# Minibinder variants against a Bacillota hydroxyacid dehydrogenase

The target is a hydroxyacid dehydrogenase from Bacillota, or possibly one domain of it.

Target sequence: MLLKEINHGWILKLRKRRISMEQIKVLVINDEGEDIQLEEEIISESLKRKNVGLTVKYIPAADTLSIAEELPEADGIISVYTKFDRNTLEQMKKCKIIATQTIGINTIDLDAATDEGICITNVPDYCIEEVALHTVTLALSCVRKTSTYEKLARNKIWNVEDIYKQGEIHRLQGRVYGLVSFGNIARRVAELMKAFGMKIIAFDPFLDDAVFEEHYVQRAESLEELFASCNIISIHTPLTPNTKGIIDIKLIEKMPRGGILINTARGEIIKEEDLYDALREGILDSAGIDVITDETELKSSLYELDNVIITPHVAYYSEEALTECRRKAAEQIGTTIGSNIIPKYLVNKSVKGKTKAILS

Starting binder sequence: GEEERRRREREYKAQFKMLRRMFMQLDYMRNVDQAFGAYDDEEDEEYGERRREAYGDYETERDRAIHRRMDELRERLAALVAEYKAFH

Predicted structure:
């Protein structure tokens, strides 16, 4: 085995690879001036062991002509808000996946994507930690009256009489924290509130008892039982016809007097006039909310009250959450194209029998 | 000259970043119910299906207004891109 023979065989092997190497093209359709290094690195790492040629090409989202020209040859797409109608999707004969950097996918015709064998993914879980932390922050701020006491101090009010007029403060250990719904965000809140020594009770009619046992959380059999049992309650249920206005004065009145209510879900879940009345009349000690019913006109009587902390629909936000959304979208590309696996965040489940991401 | 060009470049980049952040907030506000209703997909798919079958889809006038706002942001982005390209 001489160096010449090794070099000769090596050269032939290189020519063969170059001629027959699979070429993978991923388009990252993103804002002007946005750098796509994060997405490129993740996708490249996913394909590192596949012996494929990889091109990751940035196209500005507003450059609709360049997008239309490049789509027929793309194997994968990362997108934020580009519209994909049936006519567009039918032209994308090589595409295996469109991964959005969003929760919503209303810009994509899911039926058309399914007909073309294209997996559609979103990132619904990029801010679970942030929403859970914001929920806990609002709860603790209500308990410790930090907003109220900060205002007193800034007005040079520094006396015991004014401090005690703000209502009772109770230690958390041994008190009861309630969760309306027990999905991923609520489960994270449960973990955090347990660290403060609280007992956790949750109501979720869609889960079996085993789920509550696994998480060491007591199950309430009804909203009425939940409200009657808990000192602090946070809302983690989606807005539906069945949940709109479901938290009303009748339920709030079941809480032990001086209860605290936290809402980081949707404003319409709580009847806002009833929340106002409960707070003003002292049925509730306080509330912390990241949402209101009318976020279009920003009208709410709750602004008049001193015992409500209101934040401007910001629970989702951290710099890391925004990066996580990008990272998780790129990972779906790697899973589908690099590993030929149904991506975890698949939206159009019925594509499973039709997907172009074929193990050949 | 050179310093003015660099300042305007930074201003454009800040505007693009702001528009993306406005869009991300609207996307969250419109669609967060998917996050609140989400269970662990690998182990909890059945539970998610029970909820979807019981509640279905729900869209308010507020949600439709948010969609219109998102469309408006797409238009503003296109205009900003055109202005930026003309600057270069």
């Amino acid at each position: 085995m001489l160096l010449k023979e090794i070099n000769h065989g090596w050269i032939l092997k290189l020519r063969k690879r170059r001629i027959s190497m699979e070429q993978i093209k991923v388009l990252v359709i993103n804002d002007e001036g946005e750098d796509i290094q994060l997405e490129e690195e993740i996708i490249s790492e996913s394909l590192k062991r596949k012996n494929v040629g990889l091109t990751v090409k940035y196209i500005p989202a507003a450059d609709t002509l360049s997008i239309a020209e490049e789509l027929p040859e793309a194997d994968g797409i990362i997108s934020v808000y580009t519209k994909f109608d049936r006519n567009t999707l039918e032209q994308m004969k090589k595409c295996k996946i469109i991964a959005t950097q969003t929760i919503g996918i209303n810009t994509i015709d899911l039926d058309a994507a399914t007909d073309e064998g294209i997996c559609i993914t979103n990132v619904p879980d990029y801010c679970i930690e942030e929403v859970a932390l914001h929920t806990v922050t609002l709860a603790l701020s209500c308990v410790r009256k930090t907003s109220t006491y900060e205002k007193l101090a800034r007005n040079k009010i520094w006396n015991v009489e004014d401090i005690y007029k703000q209502g009772e403060i109770h230690r958390l250990q041994g008190r009861v924290y309630g969760l309306v719904s027990f999905g991923n965000i609520a489960r994270r809140v449960a973990e955090l509130m347990k660290a403060f020594g609280m007992k956790i009770i949750a109501f979720d009619p869609f889960l079996d008892d085993a789920v509550f046992e696994e998480h060491y959380v007591q199950r309430a059999e009804s909203l009425e039982e939940l409200f009657a049992s808990c000192n602090i309650i946070s809302i983690h249920t989606p807005l539906t016809p069945n949940t709109k206005g479901i938290i009303d004065i009748k339920l709030i009145e079941k809480m032990p007097r001086g209860g605290i209510l936290i809402n980081t879900a949707r404003g319409e879940i709580i009847k806002e006039e009833d929340l106002y009345d409960a707070l003003r009349e002292g049925i509730l000690d306080s509330a912390g909310i990241d949402v209101i019913t009318d976020e279009t006109e920003l009208k709410s009587s709750l602004y008049e009250l001193d015992n409500v902390i209101i934040t401007p629909h910001v629970a989702y936000y951290s710099e890391e959450a925004l990066t996580e959304c990008r990272r998780k979208a790129a990972e779906q590309i790697g899973t589908t194209i690099g590993s030929n696996i149904i991506p975890k965040y698949l939206v159009n489940k019925s594509v499973k029998g039709k997907t172009k991401a074929i193990l050949s | 000259g050179e310093e003015e060009r660099r300042r305007r470049e930074r201003e454009y980049k800040a505007q693009f970043k702001m528009l993306r952040r406005m869009f991300m907030q609207l996307d969250y506000m419109r669609n967060v119910d998917q996050a609140f209703g989400a269970y662990d997909d690998e182990e909890d798919e059945e539970y998610g299906e029970r909820r979807r079958e019981a509640y279905g889809d729900y869209e308010t006038e507020r949600d439709r207004a948010i969609h219109r706002r998102m469309d408006e942001l797409r238009e503003r982005l296109a205009a900003l891109v055109a202005e930026y390209k003309a600057f270069h």

All structures and binding effects described here are computed predictions, not measurements.

## The middle of helix 1

Trial 1 makes D27E in the starting binder, where the aspartate rests against target T102 and I103 and hydrogen-bonds to the backbone of I103 and G104. The variant scores level with the start, which remains the incumbent, or best design so far. Glutamate keeps the same contacts, suggesting that this target loop accepts a carboxylate on either length of side chain.

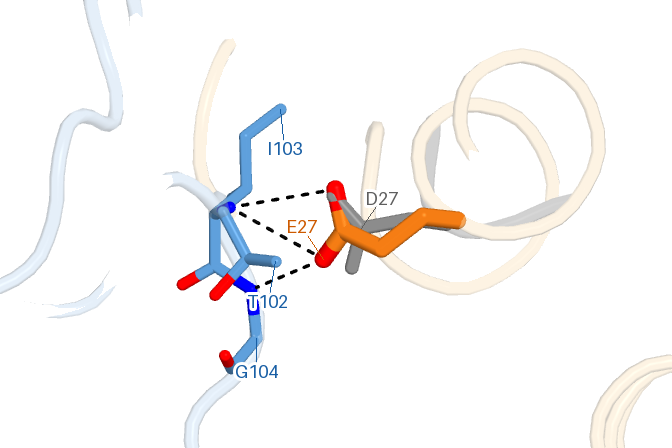
D27E beside target T102, I103 and G104, with the old side chain gray, the new one orange and target residues blue. Dashes in these pictures mark polar contacts in a single prediction; the description keeps to bonds found in a majority of the models.

Trial 2 reverses a charge with R30E, replacing an arginine that only grazes target N106 and R266. It ties with the incumbent and is set aside. The glutamate hydrogen-bonds to target N106, but such a bond may do little more than replace one made with water.

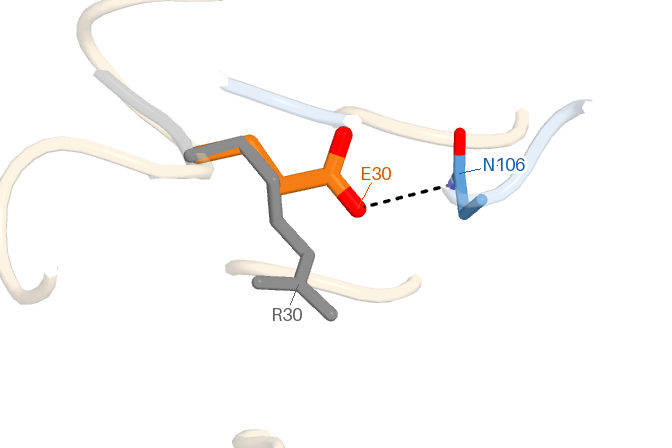
R30E next to target N106.

## The central loop and the surrounding helices

Trial 3 pairs Y39T, in the loop after helix 1, with R51M in helix 2. The tyrosine lies against target G183 and L207 and hydrogen-bonds to D204, while the arginine touches target F206. The pair performs about like the incumbent in silico and is not kept. Threonine merely brushes target N184, whereas methionine reaches both target F206 and P238. A loss and a gain may cancel, or both may be minor.

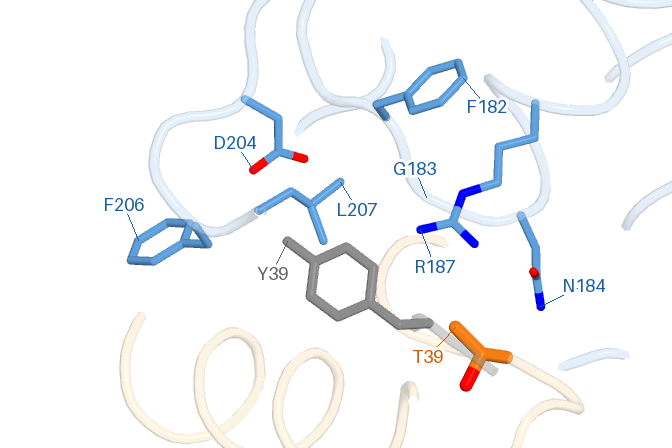
Y39T among target G183, N184, D204 and L207.

Trial 4 introduces V81Y in helix 3, where the valine touches target A62. This variant outperforms the incumbent in silico and replaces it. The tyrosine keeps that contact and extends to target E32, P60 and D63. Its larger ring probably covers surface that valine is too short to reach.

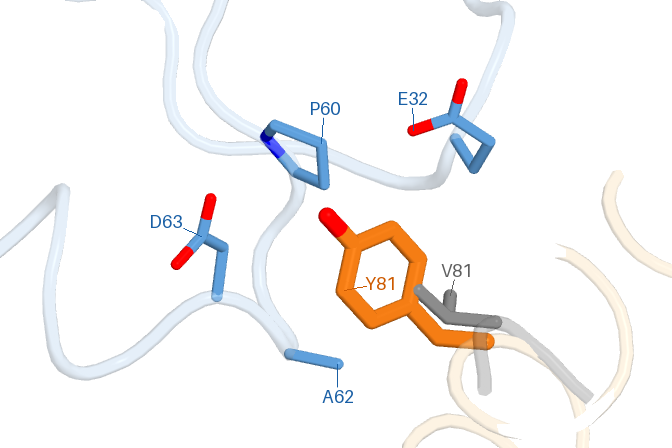
V81Y with target E32, P60, A62 and D63.

Trial 5 combines R21L in helix 1 with Y58F in the loop after helix 2. The arginine forms a salt bridge with target E319, and the tyrosine sits on target L239, T240 and P241. The result scores below the incumbent. Phenylalanine preserves the ring's contacts, but leucine loses the bridge and hardly reaches target Y316 and L322. The bridge from binder R20 to target D31 also disappears. Lost charge pairing is the likelier cause, though neither mutation is tested alone.

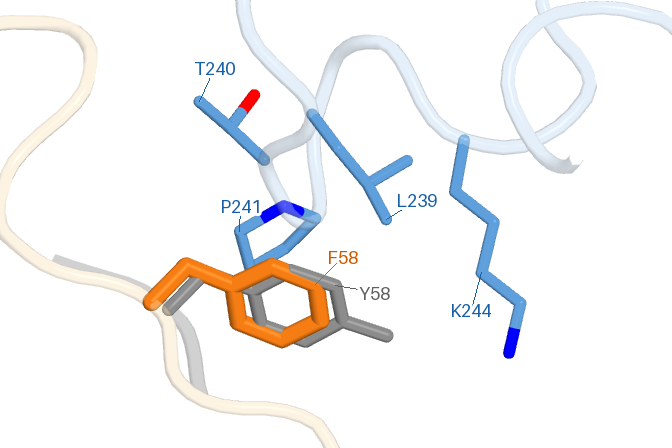
Y58F beside target L239, T240, P241 and K244.

Trial 6 joins Y39T to Y55G in helix 2. Binder Y39 contacts target G183, D204 and L207, and binder Y55 lies against target F206, T240, N242 and T243. The ranking is essentially unchanged, so the incumbent stays. Threonine just skims target N184, and glycine target T240 and P241. The contacts do not explain why removing both rings costs so little.

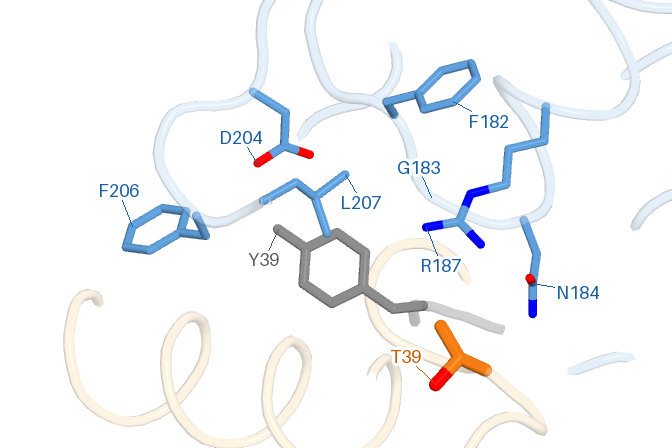
Y39T near target G183, N184, D204 and L207.

Trial 7 tries Y55M alone, replacing the same ring on target F206, T240, N242 and T243. It scores on a par with the incumbent and is not adopted. Methionine settles against target P238 and T240, apparently trading one set of contacts for another of similar worth.

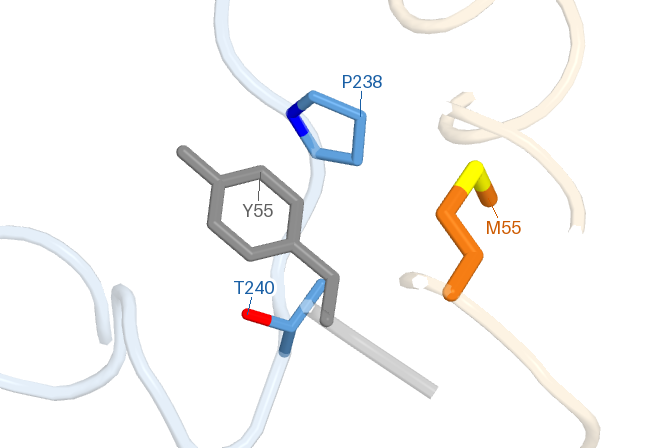
Y55M with target P238 and T240, the old binder superimposed on the new pose.

## Around target P238 and N184

Trial 8 makes F36M in the central loop and H67D in helix 3. The phenylalanine nestles among target V131, I185, H236, T264 and A265, while the histidine has no lasting contact in the incumbent. Scoring above the incumbent, this variant takes its place. Methionine touches target I185, H236, P238 and A265, and aspartate only grazes target N106. Farther away, binder K13 gains a hydrogen bond to the backbone of target E32, and binder K17 a salt bridge with target E34. A flexible side chain may suit the pocket better than a rigid ring, but the credit cannot be divided between the mutations.

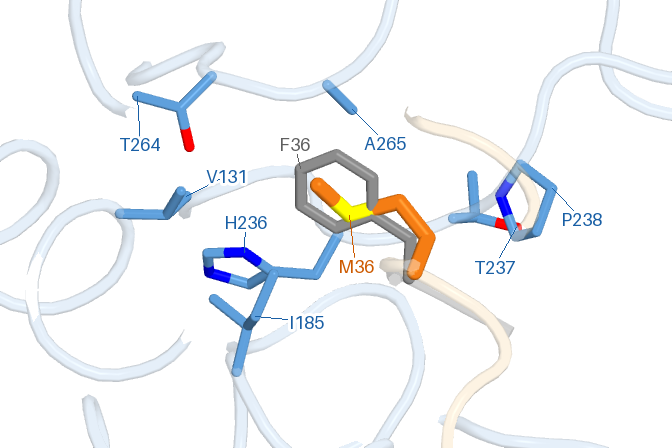
F36M among target V131, I185, H236, P238, T264 and A265.

Trial 9 tests R51W, at an arginine that now has no stable hold on the target. The variant ties, leaving the incumbent in place. Tryptophan lies against target F206 and P238, while binder A54 loses contact with target F206, which may offset the gain.

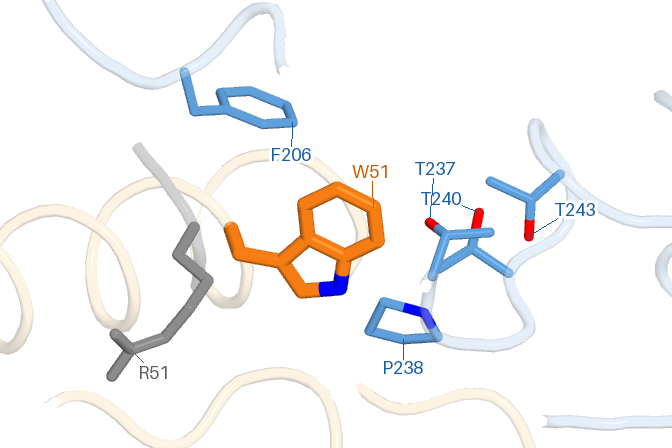
R51W beside target F206, P238, T240 and T243.

Trial 10 couples D33V in helix 1 with D40S in the central loop. Binder D33 touches target P238 and L239, hydrogen-bonds to the L239 backbone and forms a salt bridge with target R266. Binder D40 bonds through its backbone to target N184. In silico the pair makes no clear difference, and it is dropped. Valine retains only the target P238 contact, so the aspartate's polar bonds may bring little net benefit. Serine keeps the backbone bond, which needs no particular side chain.

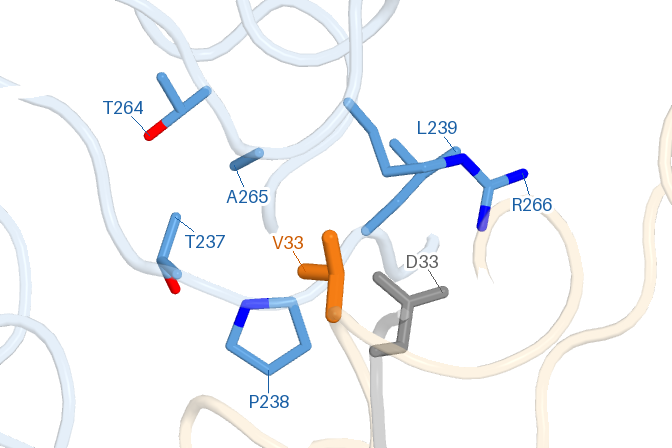
D33V with target P238, L239 and R266.

Trial 11 alters the central loop with Y39D and D41S. The tyrosine touches target G183 and L207 and hydrogen-bonds to D204, while binder D41 has no steady partner. The variant scores alongside the incumbent, which stays. The new aspartate scarcely meets target N184, and serine finds no partner either. Together with the Y39T trials, this suggests that the ring at position 39 is dispensable.

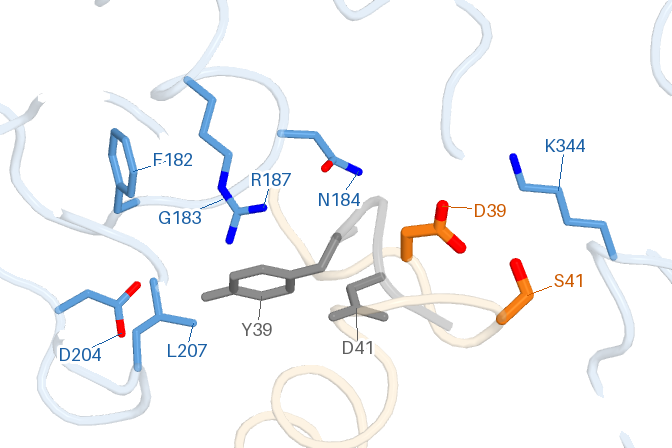
Y39D and D41S near target G183, N184, D204, L207 and K344.

Trial 12 brings R51W and Y55M together, a turn apart on helix 2. The arginine lacks a steady contact, and the tyrosine rests on target F206, P238 and T240. The combination outperforms the incumbent in silico and is carried forward. Tryptophan now spans target P205, F206, P238, T240 and T243, with methionine beside it on P238 and T240. Each mutation only ties when tried alone, although Y55M is tested on an earlier incumbent. The slimmer methionine plausibly gives the indole room to settle in.

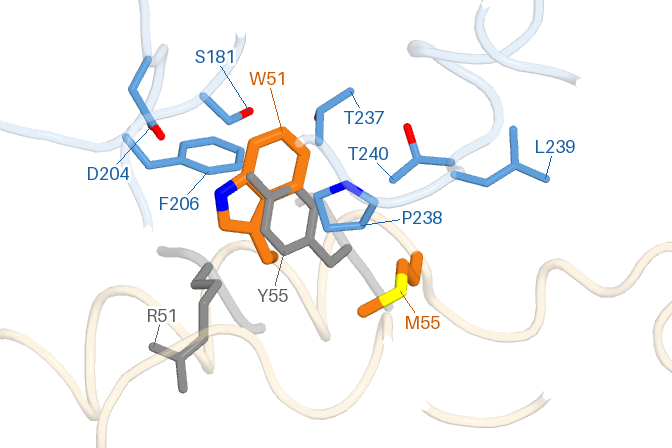
R51W and Y55M with target F206, P238, L239 and T240.

## Along helix 1 and its neighbors

Trial 13 makes K17E and Y28R, both in helix 1. The lysine pairs with target E34, and the tyrosine fits against target C127, V131, H313 and Y316. This variant underperforms the incumbent in silico. Glutamate loses the salt bridge and only brushes target G33, while arginine keeps just target C127 and Y316. Binder K13 also loses its bridge to target E32. Placing an acid by an acidic loop, or a charge in a largely nonpolar site, could each be responsible.

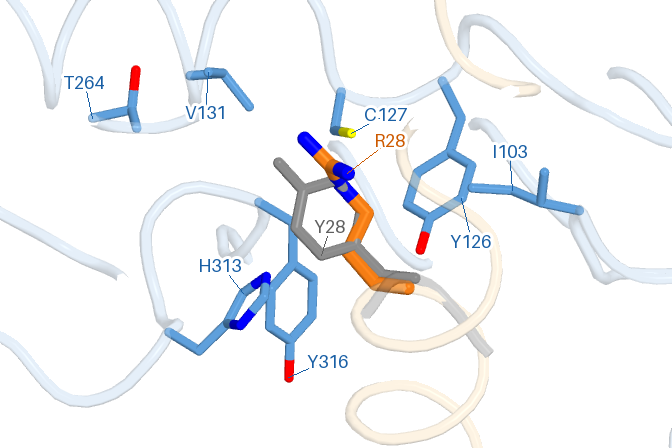
Y28R among target C127, V131, H313 and Y316.

Trial 14 combines K17Y with D71L in helix 3. The original residues form salt bridges with target E34 and K83, respectively. The pair scores below the incumbent. Tyrosine leans on target E32, leucine makes no lasting contact, and binder K13 loses its hydrogen bond and salt bridge to target E32. The new packing probably fails to repay the lost charge pairs, though the share of each mutation is unknown.

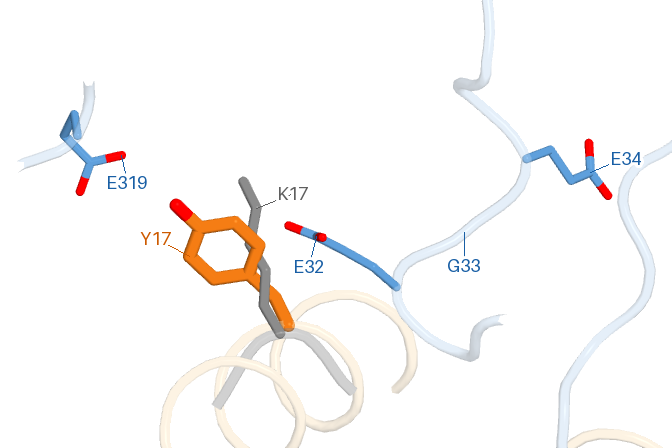
K17Y beside target E32, G33, E34 and E319.

Trial 15 pairs F23Y in helix 1 with M55A. The phenylalanine lies on target V80 and Y81, and the methionine on target P238 and T240. In silico the variant underperforms, so the incumbent stands. Tyrosine keeps the same partners, alanine only skims target L239, T240 and P241, and binder K13 again loses its bonds to target E32. Since glycine is tolerated at position 55 in trial 6, bulk there may matter only beside binder W51. Alternatively, the added hydroxyl at position 23 may carry the cost.

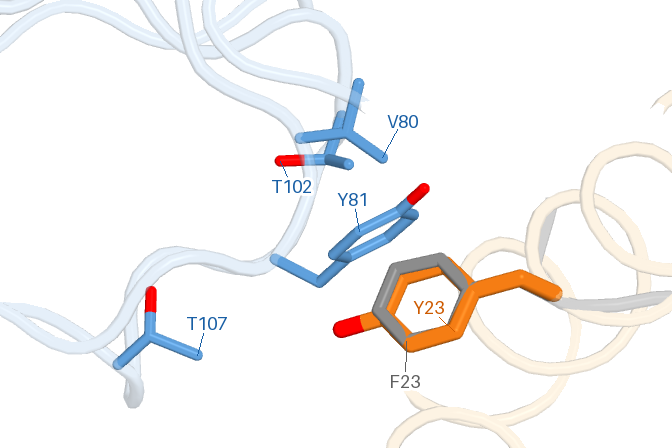
F23Y with target V80, Y81, T102 and T107.

## The whole interface

The best design is the variant from trial 12, which carries F36M, R51W, Y55M, H67D and V81Y. It scores far above the start, and its interface is predicted with confidence.

Final binder sequence: GEEERRRREREYKAQFKMLRRMFMQLDYMRNVDQAMGAYDDEEDEEYGERWREAMGDYETERDRAIDRRMDELRERLAALYAEYKAFH

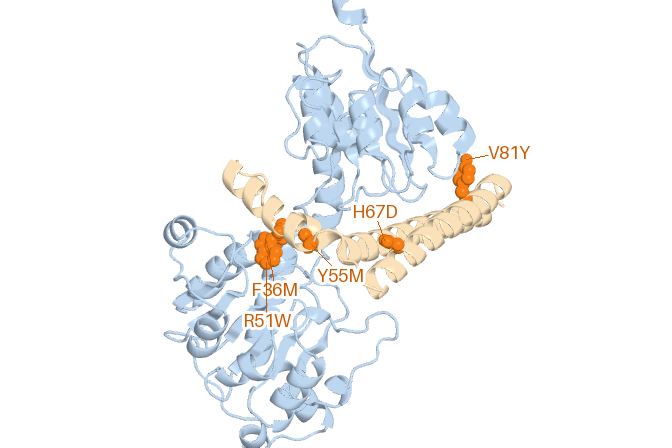
The final complex, with the target pale blue, the binder pale orange and side chains that differ from the start as orange spheres.

The predictions favor broad packing against the target's loops. Tyrosine at binder position 81, reaching target E32, P60, A62 and D63, has the clearest support. Tryptophan at 51 and methionine at 55 are favored as a pair around target F206, P238 and T240. Methionine at 36 and aspartate at 67 are also favored, though tested only together.

The models also appear to prefer complementary charges: binder K13, K17 and R21 facing target E32, E34 and E319, and binder D71 facing target K83. Binder F23 and Y28 supply aromatic packing near target V80 and Y316, respectively. Support for these positions comes from paired mutations and is less certain.

For predicted binding, the changes to avoid are neutralizing or reversing those charges, putting a charge at binder position 28, and combining a hydroxyl at 23 with a small residue at 55. Binder positions 27, 30, 33, 39, 40 and 41 tolerate the substitutions tried, without computed gain.